Designing a nanobody against a PAS fold-4 domain

How does a protein grip a surface where greasy and charged side chains lie side by side? That is the problem posed by our target, a PAS fold-4 domain-containing protein from the Bacteroidota/Chlorobiota group. Its site mixes aromatic and sulfur-containing residues with aspartates and backbone groups that need polar partners.

The target sequence: MEQTLLPDDVTITPARTETPDASWKRFQEASEALQPLIELDADGTIRRLSPAARRLLDYRSDEALQPSFFSHVHARNQYQVMRDLADMVCYGKKQASWLLLLRTGTKRWRWFKVSVRNQLQATPPSILLTLQEVREW

The starting nanobody: EVQLVESGGGLVQTGGSLRLSCTASGSSSFIFIMGWYRQVPGTQYELVAGIISGILTAYEDSVKGRFTISRDNAKNTLYLQMNSLKPEDTGMYYCAGALRSTLEASWGQGTQVTVSS

Predicted starting complex, target first:
């Protein structure tokens, strides 16, 4: 497991009866559950939202969302999202950073900074979004 | 593997129109994302217009209202209708797309658009 040696998890030592992969996966899953993440398919379809992302976007834990991420993105921002997704799929772009106006579960438009990582080489292929709310002044 | 072939470029006067075509061939199945890119020499490729799942479209601000991307599924062909052309639209235009099943990307060879004053 290439990621077990990252500085932030250096103090985590797997039990002798477990493989390093198993301990690292449990740590990864716990860390991801605390982050406001959205996982997309290559076409921008929402595969899942982390609990933190649902809270940040004002959705209930079991609430169904419109499946296309684009349907939640304000028209002014849709080109930027399309361009970067197309570039990740067709041109191999590795990451992007967006400032998006998103429609939340309470039907309000709020600004978010979105960090985008191309995970299309992973299994299963995905595009990973990390959200941060930005307050307007 | 999908093979993409562009056509429809050429020389046109300011205010004129062109329609670019991109036909997908080979052992292709469904191409879920396609787009038209353009390149001014010495620069990065920039997406001019994109289409996902055959219906969701988006356009670069400088072409919005003048260009229309569309797809004919029966002919497996992507179009870019270019109206009210300006000299700033001059460049090499490339069609790009990817198969849903493999995420393999394909690019056409490009077609030159030249808009004279």
């Amino acid at each position: 497991m290439e990621q077990t040696l990252l500085p932030d998890d250096v103090t985590i030592t797997p039990a002798r009866t477990e493989t390093p992969d198993a301990s690292w996966k449990r740590f990864q899953e716990a860390s991801e559950a605390l982050q406001p993440l959205i996982e997309l398919d290559a076409d921008g379809t929402i595969r899942r939202l982390s609990p933190a992302a649902r809270r940040l976007l004002d959705y209930r834990s079991d609430e169904a969302l419109q499946p296309s991420f684009f349907s939640h993105v304000h028209a002014r921002n849709q080109y930027q999202v399309m361009r970067d997704l197309a570039d990740m799929v067709c041109y191999g772009k590795k990451q992007a950073s967006w400032l998006l106006l998103l429609r939340t579960g309470t039907k309000r438009w709020r600004w978010f900074k979105v960090s985008v990582r191309n995970q299309l080489q992973a299994t299963p292929p995905s595009i990973l979004l990390t959200l941060q709310e930005v307050r307007e002044w | 593997e999908v093979q993409l072939v562009e056509s429809g470029g050429g020389l046109v006067q300011t205010g004129g129109s062109l329609r670019l075509s991109c036909t997908a061939s080979g052992s292709s199945s469904f191409i879920f994302i396609m787009g038209w890119y353009r390149q001014v020499p010495g620069t990065q490729y920039e997406l001019v217009a994109g289409i996902i799942s055959g219906i969701l479209t988006a356009y670069e601000d400088s072409v919005k209202g003048r260009f229309t991307i569309s797809r004919d599924n029966a002919k497996n062909t992507l179009y870019l209708q270019m109206n009210s052309l300006k000299p700033e639209d001059t460049g090499m235009y490339y069609c790009a797309g990817a198969l849903r099943s493999t995420l393999e990307a394909s690019w056409g060879q490009g077609t030159q658009v030249t808009v004279s004053s």

All structures here are modeled, so read every effect on binding as a prediction rather than a measurement. Numbering runs sequentially along each chain, without an antibody scheme. The nanobody uses its framework as well as its binding loops, CDR1 to CDR3. Each trial mutates the current lead, meaning the best nanobody so far.

Trial 1. We change glycine 50 to phenylalanine in CDR2 and alanine 105 to tryptophan in CDR3. The glycine grazes target Met82, and the alanine rests on target Cys90. The pair is predicted to weaken binding greatly. No reliable complex emerges, perhaps because one or both rings lack room, and we keep the starting design.

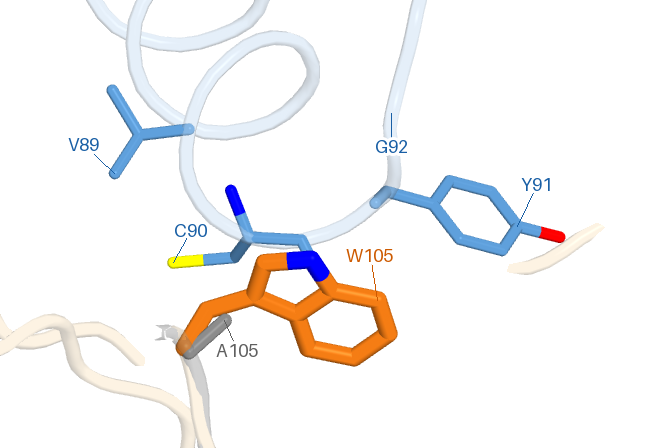
Alanine 105 to tryptophan, overlaid on the earlier pose near target Cys90 and Tyr91, with the old side chain gray, the new one orange and target residues blue. These views use one predicted model apiece and draw its polar contacts as dashes; the text goes by what most predictions agree on, which may be fewer bonds.

Trial 2. Next come isoleucine 33 to leucine in CDR1 and alanine 105 to serine, at positions touching target Ala86 and Cys90, respectively. Predicted binding is essentially unchanged, so neither is kept. Leu33 additionally reaches target Val89, while Ser105 simply sits against Cys90 as alanine does.

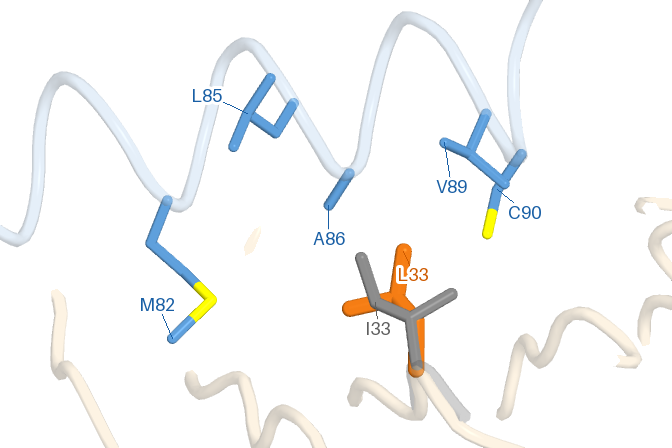
Isoleucine 33 to leucine, near target Ala86 and Val89.

Trial 3. We change threonine 57 to isoleucine in CDR2 and arginine 100 to lysine in CDR3. The threonine skims target Met82, and the arginine forms a salt bridge with target Asp43. The prediction hardly moves, and the current lead stands. Ile57 finds no steady partner, though its neighbors gain contacts. Lys100 preserves the bridge, suggesting that either positive side chain can serve.

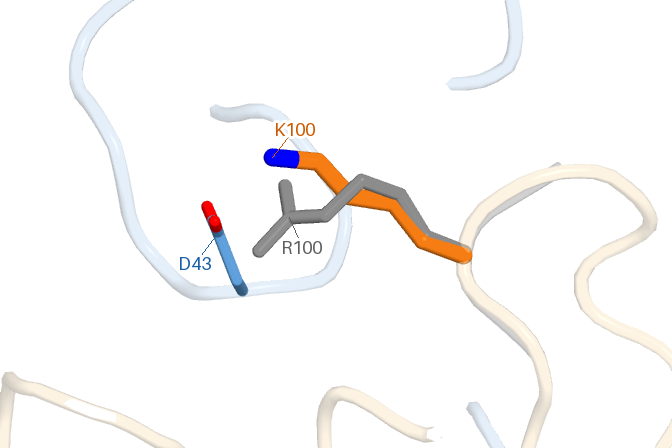
Arginine 100 to lysine, beside target Asp43.

Trial 4. Now we try glycine 50 to tryptophan and, in CDR3, glycine 97 to valine. These glycines lightly brush target Met82 and Cys90, respectively. Together the mutations are predicted to diminish binding sharply, and the nanobody cannot be placed with confidence. Crowding is plausible, since a glycine with little contact need not have space beside it.

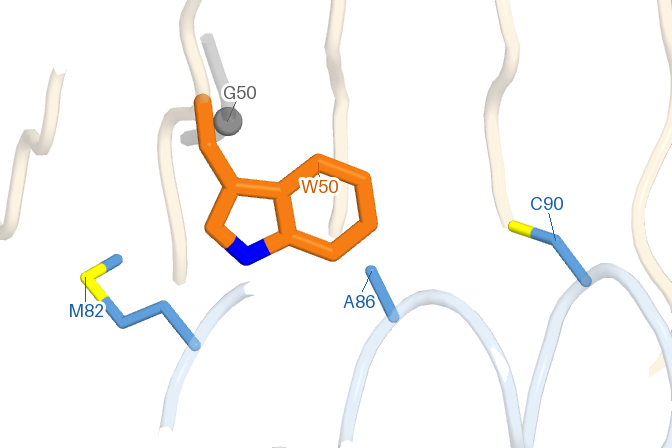
Glycine 50 to tryptophan, with target Met82, Ala86 and Cys90.

Trial 5. Here we change isoleucine 51 to leucine in CDR2 and leucine 103 to phenylalanine in CDR3. Ile51 just reaches target Met82, while Leu103 lies against target Ala42 and Pro125. This is predicted to weaken binding, so we stay with the starting design. Both new residues keep the same partners, leaving the loss unexplained.

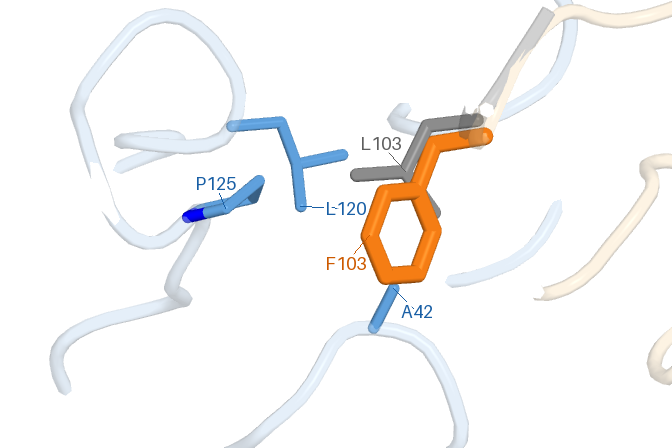
Leucine 103 to phenylalanine, near target Ala42, Leu120 and Pro125.

Trial 6. Within CDR2, we change isoleucine 52 to methionine and leucine 56 to tyrosine. Ile52 contacts target Asp43, Phe70 and Met82, and Leu56 also leans on Phe70. The combination is predicted to strengthen binding and becomes the current lead. Met52 keeps those partners and adds target Leu85 and Ala86, while Tyr56 spreads across target Ser68, Phe70 and Ser71. Binder Ser53 gains a hydrogen bond to the Asp43 backbone, although binder Phe32 leaves target Val89. Flexible methionine probably reaches farther along the nonpolar helix, and tyrosine offers a broader face, but we cannot divide the credit.

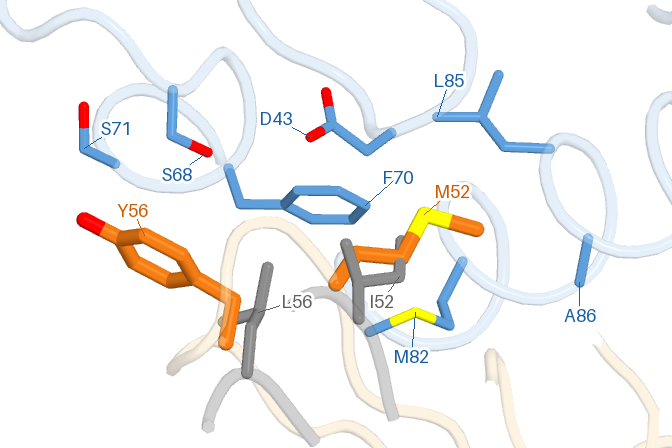
Isoleucine 52 to methionine and leucine 56 to tyrosine, with target Ser68, Phe70, Ser71, Met82, Leu85 and Ala86.

Trial 7. On this background we repeat isoleucine 33 to leucine and alanine 105 to serine. Ile33 now lacks a steady partner, and Ala105 still touches target Cys90. This time the pair is predicted to boost binding, and both mutations join the current lead. Leu33 makes no lasting contact, but Ser105 adds a hydrogen bond to the Cys90 backbone, and the backbone of binder Ser53 now bonds with target Asp43. The earlier CDR2 changes may seat the nanobody so that these bonds can form. A neutral pair can thus be worth retesting once its surroundings change.

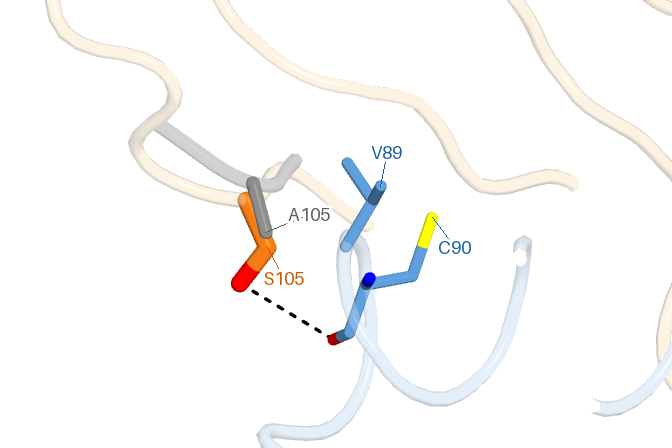
Alanine 105 to serine, beside target Val89 and Cys90.

Trial 8. We take tyrosine 56 to leucine and, also in CDR2, alanine 58 to valine. The tyrosine covers target Ser68, Phe70 and Ser71, and the alanine meets target Gln78, Tyr79 and Met82. Binding is predicted to weaken greatly. Leu56 touches Phe70 and Met82 but neither serine, while Val58 keeps alanine's partners. Farther off, binder Met34 loses target Val89 and Cys90, and binder Tyr37 loses its hydrogen bond to the target Ala86 backbone, suggesting that the interface shifts.

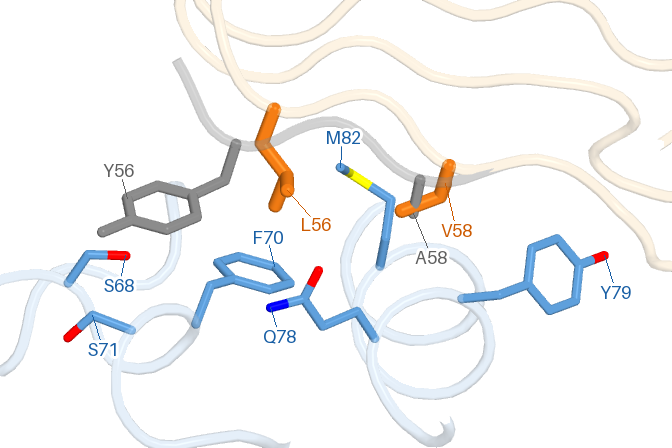
Tyrosine 56 to leucine and alanine 58 to valine, with target Phe70, Gln78, Tyr79 and Met82.

Trial 9. Consider tyrosine 59 to tryptophan in CDR2 with alanine 98 to glutamate in CDR3. The originals only graze target Tyr79 and Val89, respectively. These mutations are predicted to diminish binding severely, and no dependable complex results. Added bulk or a charge beside nonpolar Val89 could be responsible.

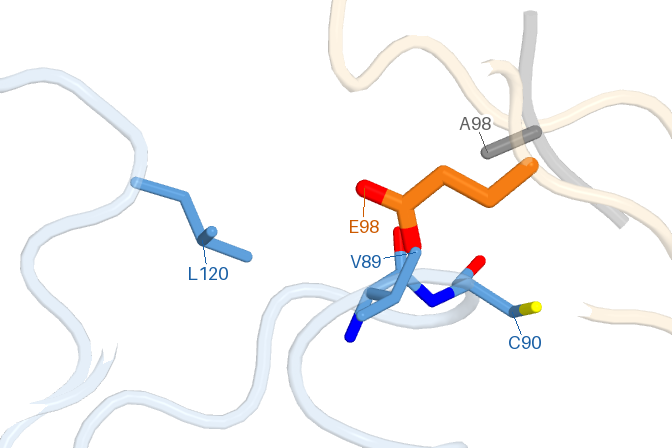
Alanine 98 to glutamate, overlaid on the earlier pose near target Val89, Cys90 and Leu120.

Trial 10. We change methionine 52 to arginine and tyrosine 59 to leucine. Met52 nestles among target Phe70, Met82, Leu85 and Ala86, whereas Tyr59 skims target Tyr79. Predicted binding falls steeply, with no trustworthy placement of the nanobody. Burying arginine's charge in that greasy patch is a likely cost, though Leu59 may contribute.

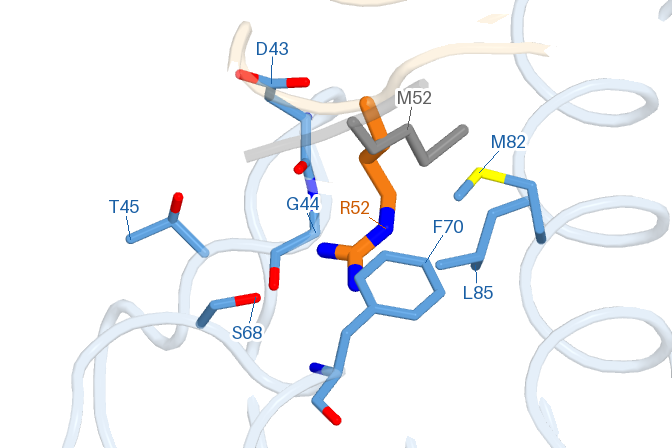
Methionine 52 to arginine, overlaid on the earlier pose near target Asp43, Phe70, Met82 and Leu85.

Trial 11. Next are tyrosine 56 to serine and glycine 97 to tryptophan. The tyrosine spans target Phe70 and the nearby serines, and the glycine brushes target Cys90. The pair is predicted to weaken binding greatly. Ser56 retains only Phe70, Trp97 finds no stable partner, and binder Met34 and Tyr37 suffer the same losses as in trial 8. We seem to trade useful surface for unproductive bulk.

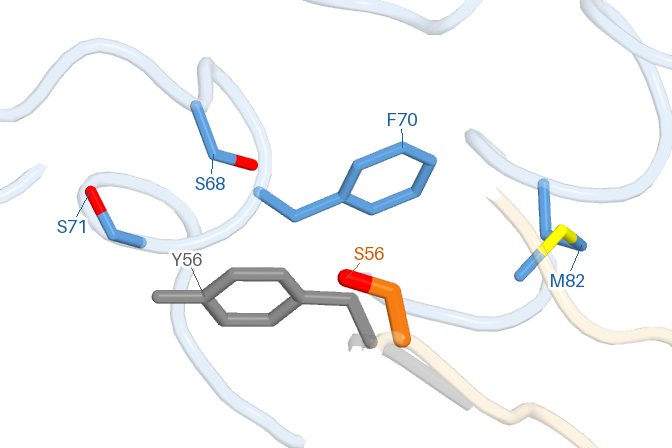
Tyrosine 56 to serine, with target Ser68, Phe70 and Ser71.

Trial 12. We try isoleucine 51 to leucine and methionine 52 to leucine. Ile51 has only glancing contact with target Met82, while Met52 extends to target Leu85 and Ala86. This is predicted to diminish binding. Leu51 remains peripheral, and Leu52 touches target Asp43, Phe70 and Met82 but misses Leu85 and Ala86. Shorter reach may explain it, although Leu51 also features in the loss in trial 5.

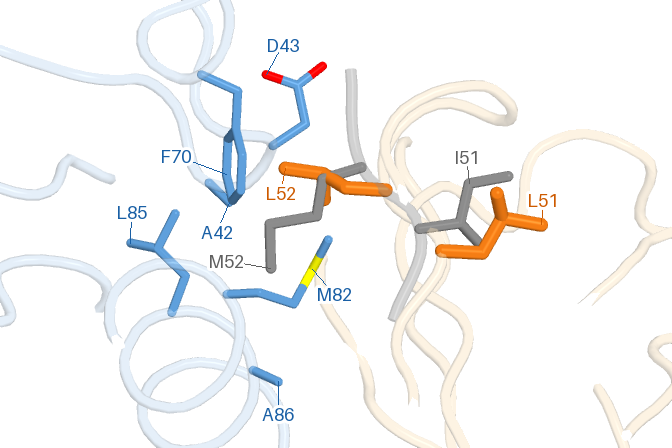
Methionine 52 to leucine and isoleucine 51 to leucine, with target Phe70, Met82, Leu85 and Ala86.

Trial 13. Now we change tyrosine 56 to arginine and serine 105 to aspartate. The tyrosine lies over the target's Phe70 patch, and the serine bonds to its Cys90 backbone. The model predicts much weaker binding. Arg56 holds target Phe70 and Ser71 but loses Ser68, and Asp105 has no steady contact. Charged aspartate cannot donate a hydrogen bond as serine can, which may be part of the cost.

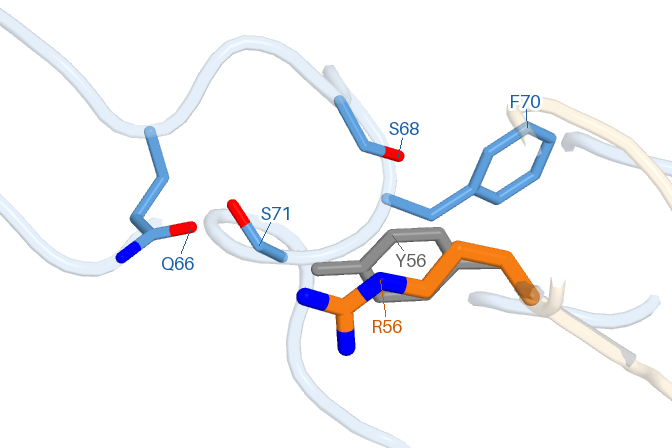
Tyrosine 56 to arginine near target Ser68, Phe70 and Ser71, with the old binder overlaid on the new pose.

Trial 14. Take serine 53 to threonine in CDR2 and alanine 96 to leucine in CDR3. Ser53 hydrogen-bonds with target Asp43 and Ser68, and Ala96 rests on target Cys90. The mutations are predicted to weaken binding. Leu96 still meets Cys90, but Thr53 touches Asp43 without those bonds. Extra bulk at either position may disturb their alignment.

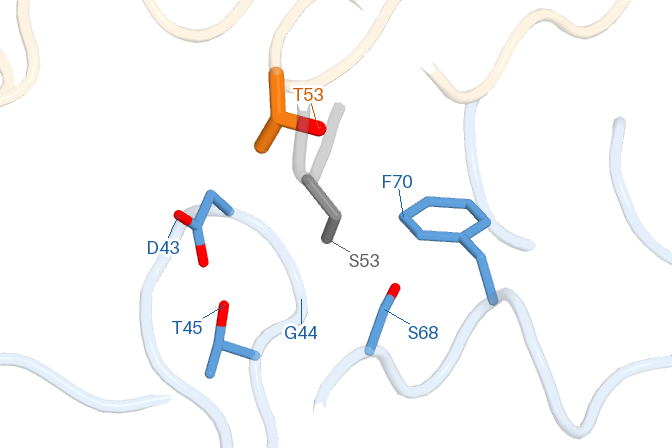
Serine 53 to threonine, near target Asp43 and Ser68.

Trial 15. We pair glycine 50 to aspartate with tyrosine 56 to isoleucine, replacing residues that graze target Met82 and cover the Phe70 patch. Predicted binding diminishes drastically, and no convincing complex appears. A poorly hydrated charge near Met82 and the missing aromatic ring are both plausible causes.

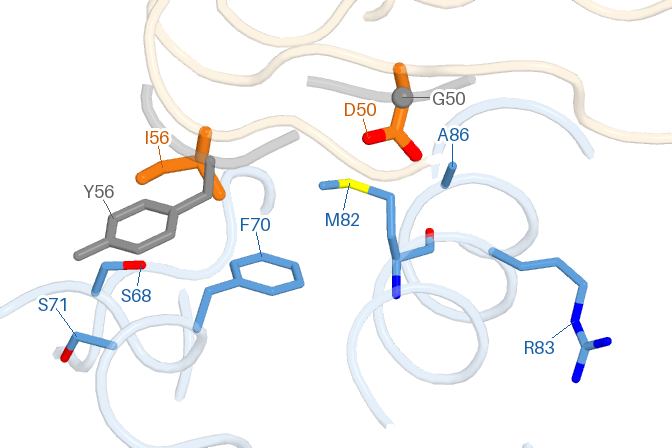
Tyrosine 56 to isoleucine and glycine 50 to aspartate, overlaid on the earlier pose near target Phe70, Met82 and Arg83.

Trial 16. Here we change serine 53 to aspartate and leucine 103 to arginine. The serine bonds with target Asp43 and Ser68, and the leucine contacts target Ala42 and Pro125. This is predicted to weaken binding sharply. Asp53 loses the bonds and puts negative charge beside Asp43, probably repelling it. Arg103 keeps only Pro125, and binder Met52 loses target Leu85 and Ala86.

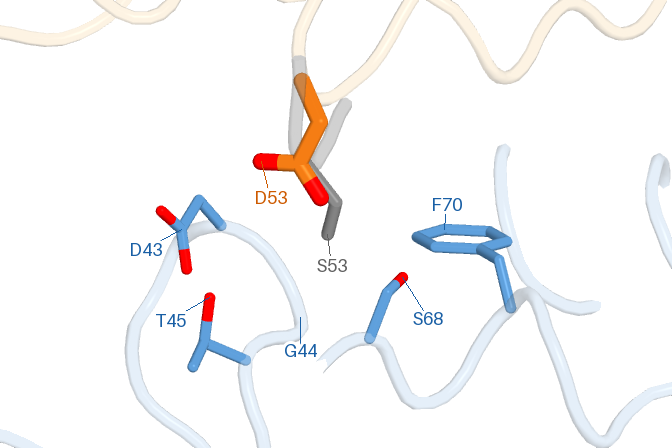
Serine 53 to aspartate, near target Asp43 and Ser68.

Trial 17. We change phenylalanine 32 to threonine in CDR1 and tyrosine 59 to tryptophan. Phe32 leans on target Ala42, and Tyr59 scarcely reaches target Tyr79. The pair is predicted to diminish binding. Thr32 has no steady partner while Trp59 stays marginal, so lost packing is a reasonable explanation. Because a complex still forms with Trp59, Glu98 becomes the likelier culprit in trial 9.

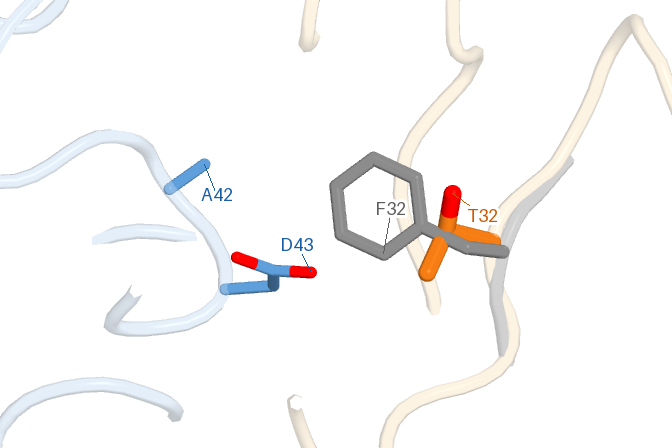
Phenylalanine 32 to threonine, beside target Ala42 and Asp43.

Trial 18. We try phenylalanine 32 to lysine and tyrosine 56 to glutamate, replacing the rings on target Ala42 and the Phe70 patch. Binding is predicted to weaken greatly. Lys32 gains a salt bridge with target Asp43, but Glu56 retains only Phe70, and binder Tyr37 loses its bond to target Ala86. The new charge pair apparently cannot repay those losses.

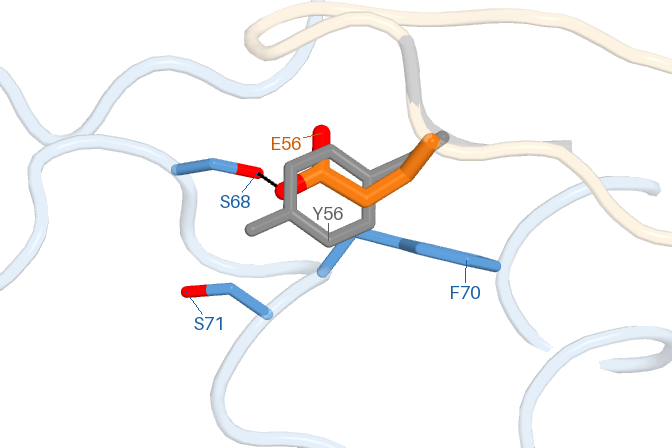
Tyrosine 56 to glutamate, with target Ser68, Phe70 and Ser71.

The best design overall comes from trial 7 and carries isoleucine 33 to leucine, isoleucine 52 to methionine, leucine 56 to tyrosine and alanine 105 to serine. It is predicted to bind far more strongly than the starting nanobody, with a confidently modeled interface.

Its sequence: EVQLVESGGGLVQTGGSLRLSCTASGSSSFIFLMGWYRQVPGTQYELVAGIMSGIYTAYEDSVKGRFTISRDNAKNTLYLQMNSLKPEDTGMYYCAGALRSTLESSWGQGTQVTVSS

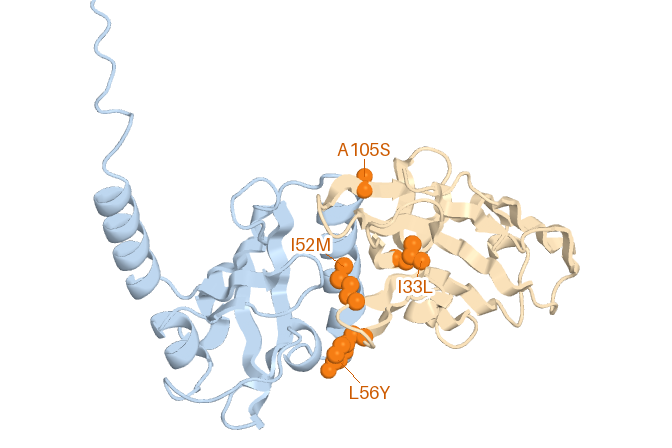
The whole final complex, with the target pale blue, the binder pale orange and side chains that differ from the start as orange spheres.

So what does this target want? Since the mutations come in pairs, individual preferences remain inferences. In CDR2, the predictions favor a long, flexible, nonpolar Met52 reaching target Leu85 and Ala86, a small Ser53 bonding with target Asp43 and Ser68, and a broad aromatic Tyr56 over target Phe70. Elsewhere they favor a small hydrogen-bonding Ser105 at target Cys90, and hydrophobic Phe32 and Leu103 around target Ala42. The framework supplies contacts that these trials leave untested: Tyr37 bonds with target Ala86 and Asp87, Leu47 lies along the helix bearing target Tyr79 and Met82, Tyr45 meets target Tyr91, and Trp107 holds target Cys90.

The predictions also favor keeping binder positions 50, 58, 96, 97 and 98 small. They argue against charges at 50, 52, 56, 98 and 105, against an acid facing target Asp43, and against giving up broad aromatic packing to gain a salt bridge.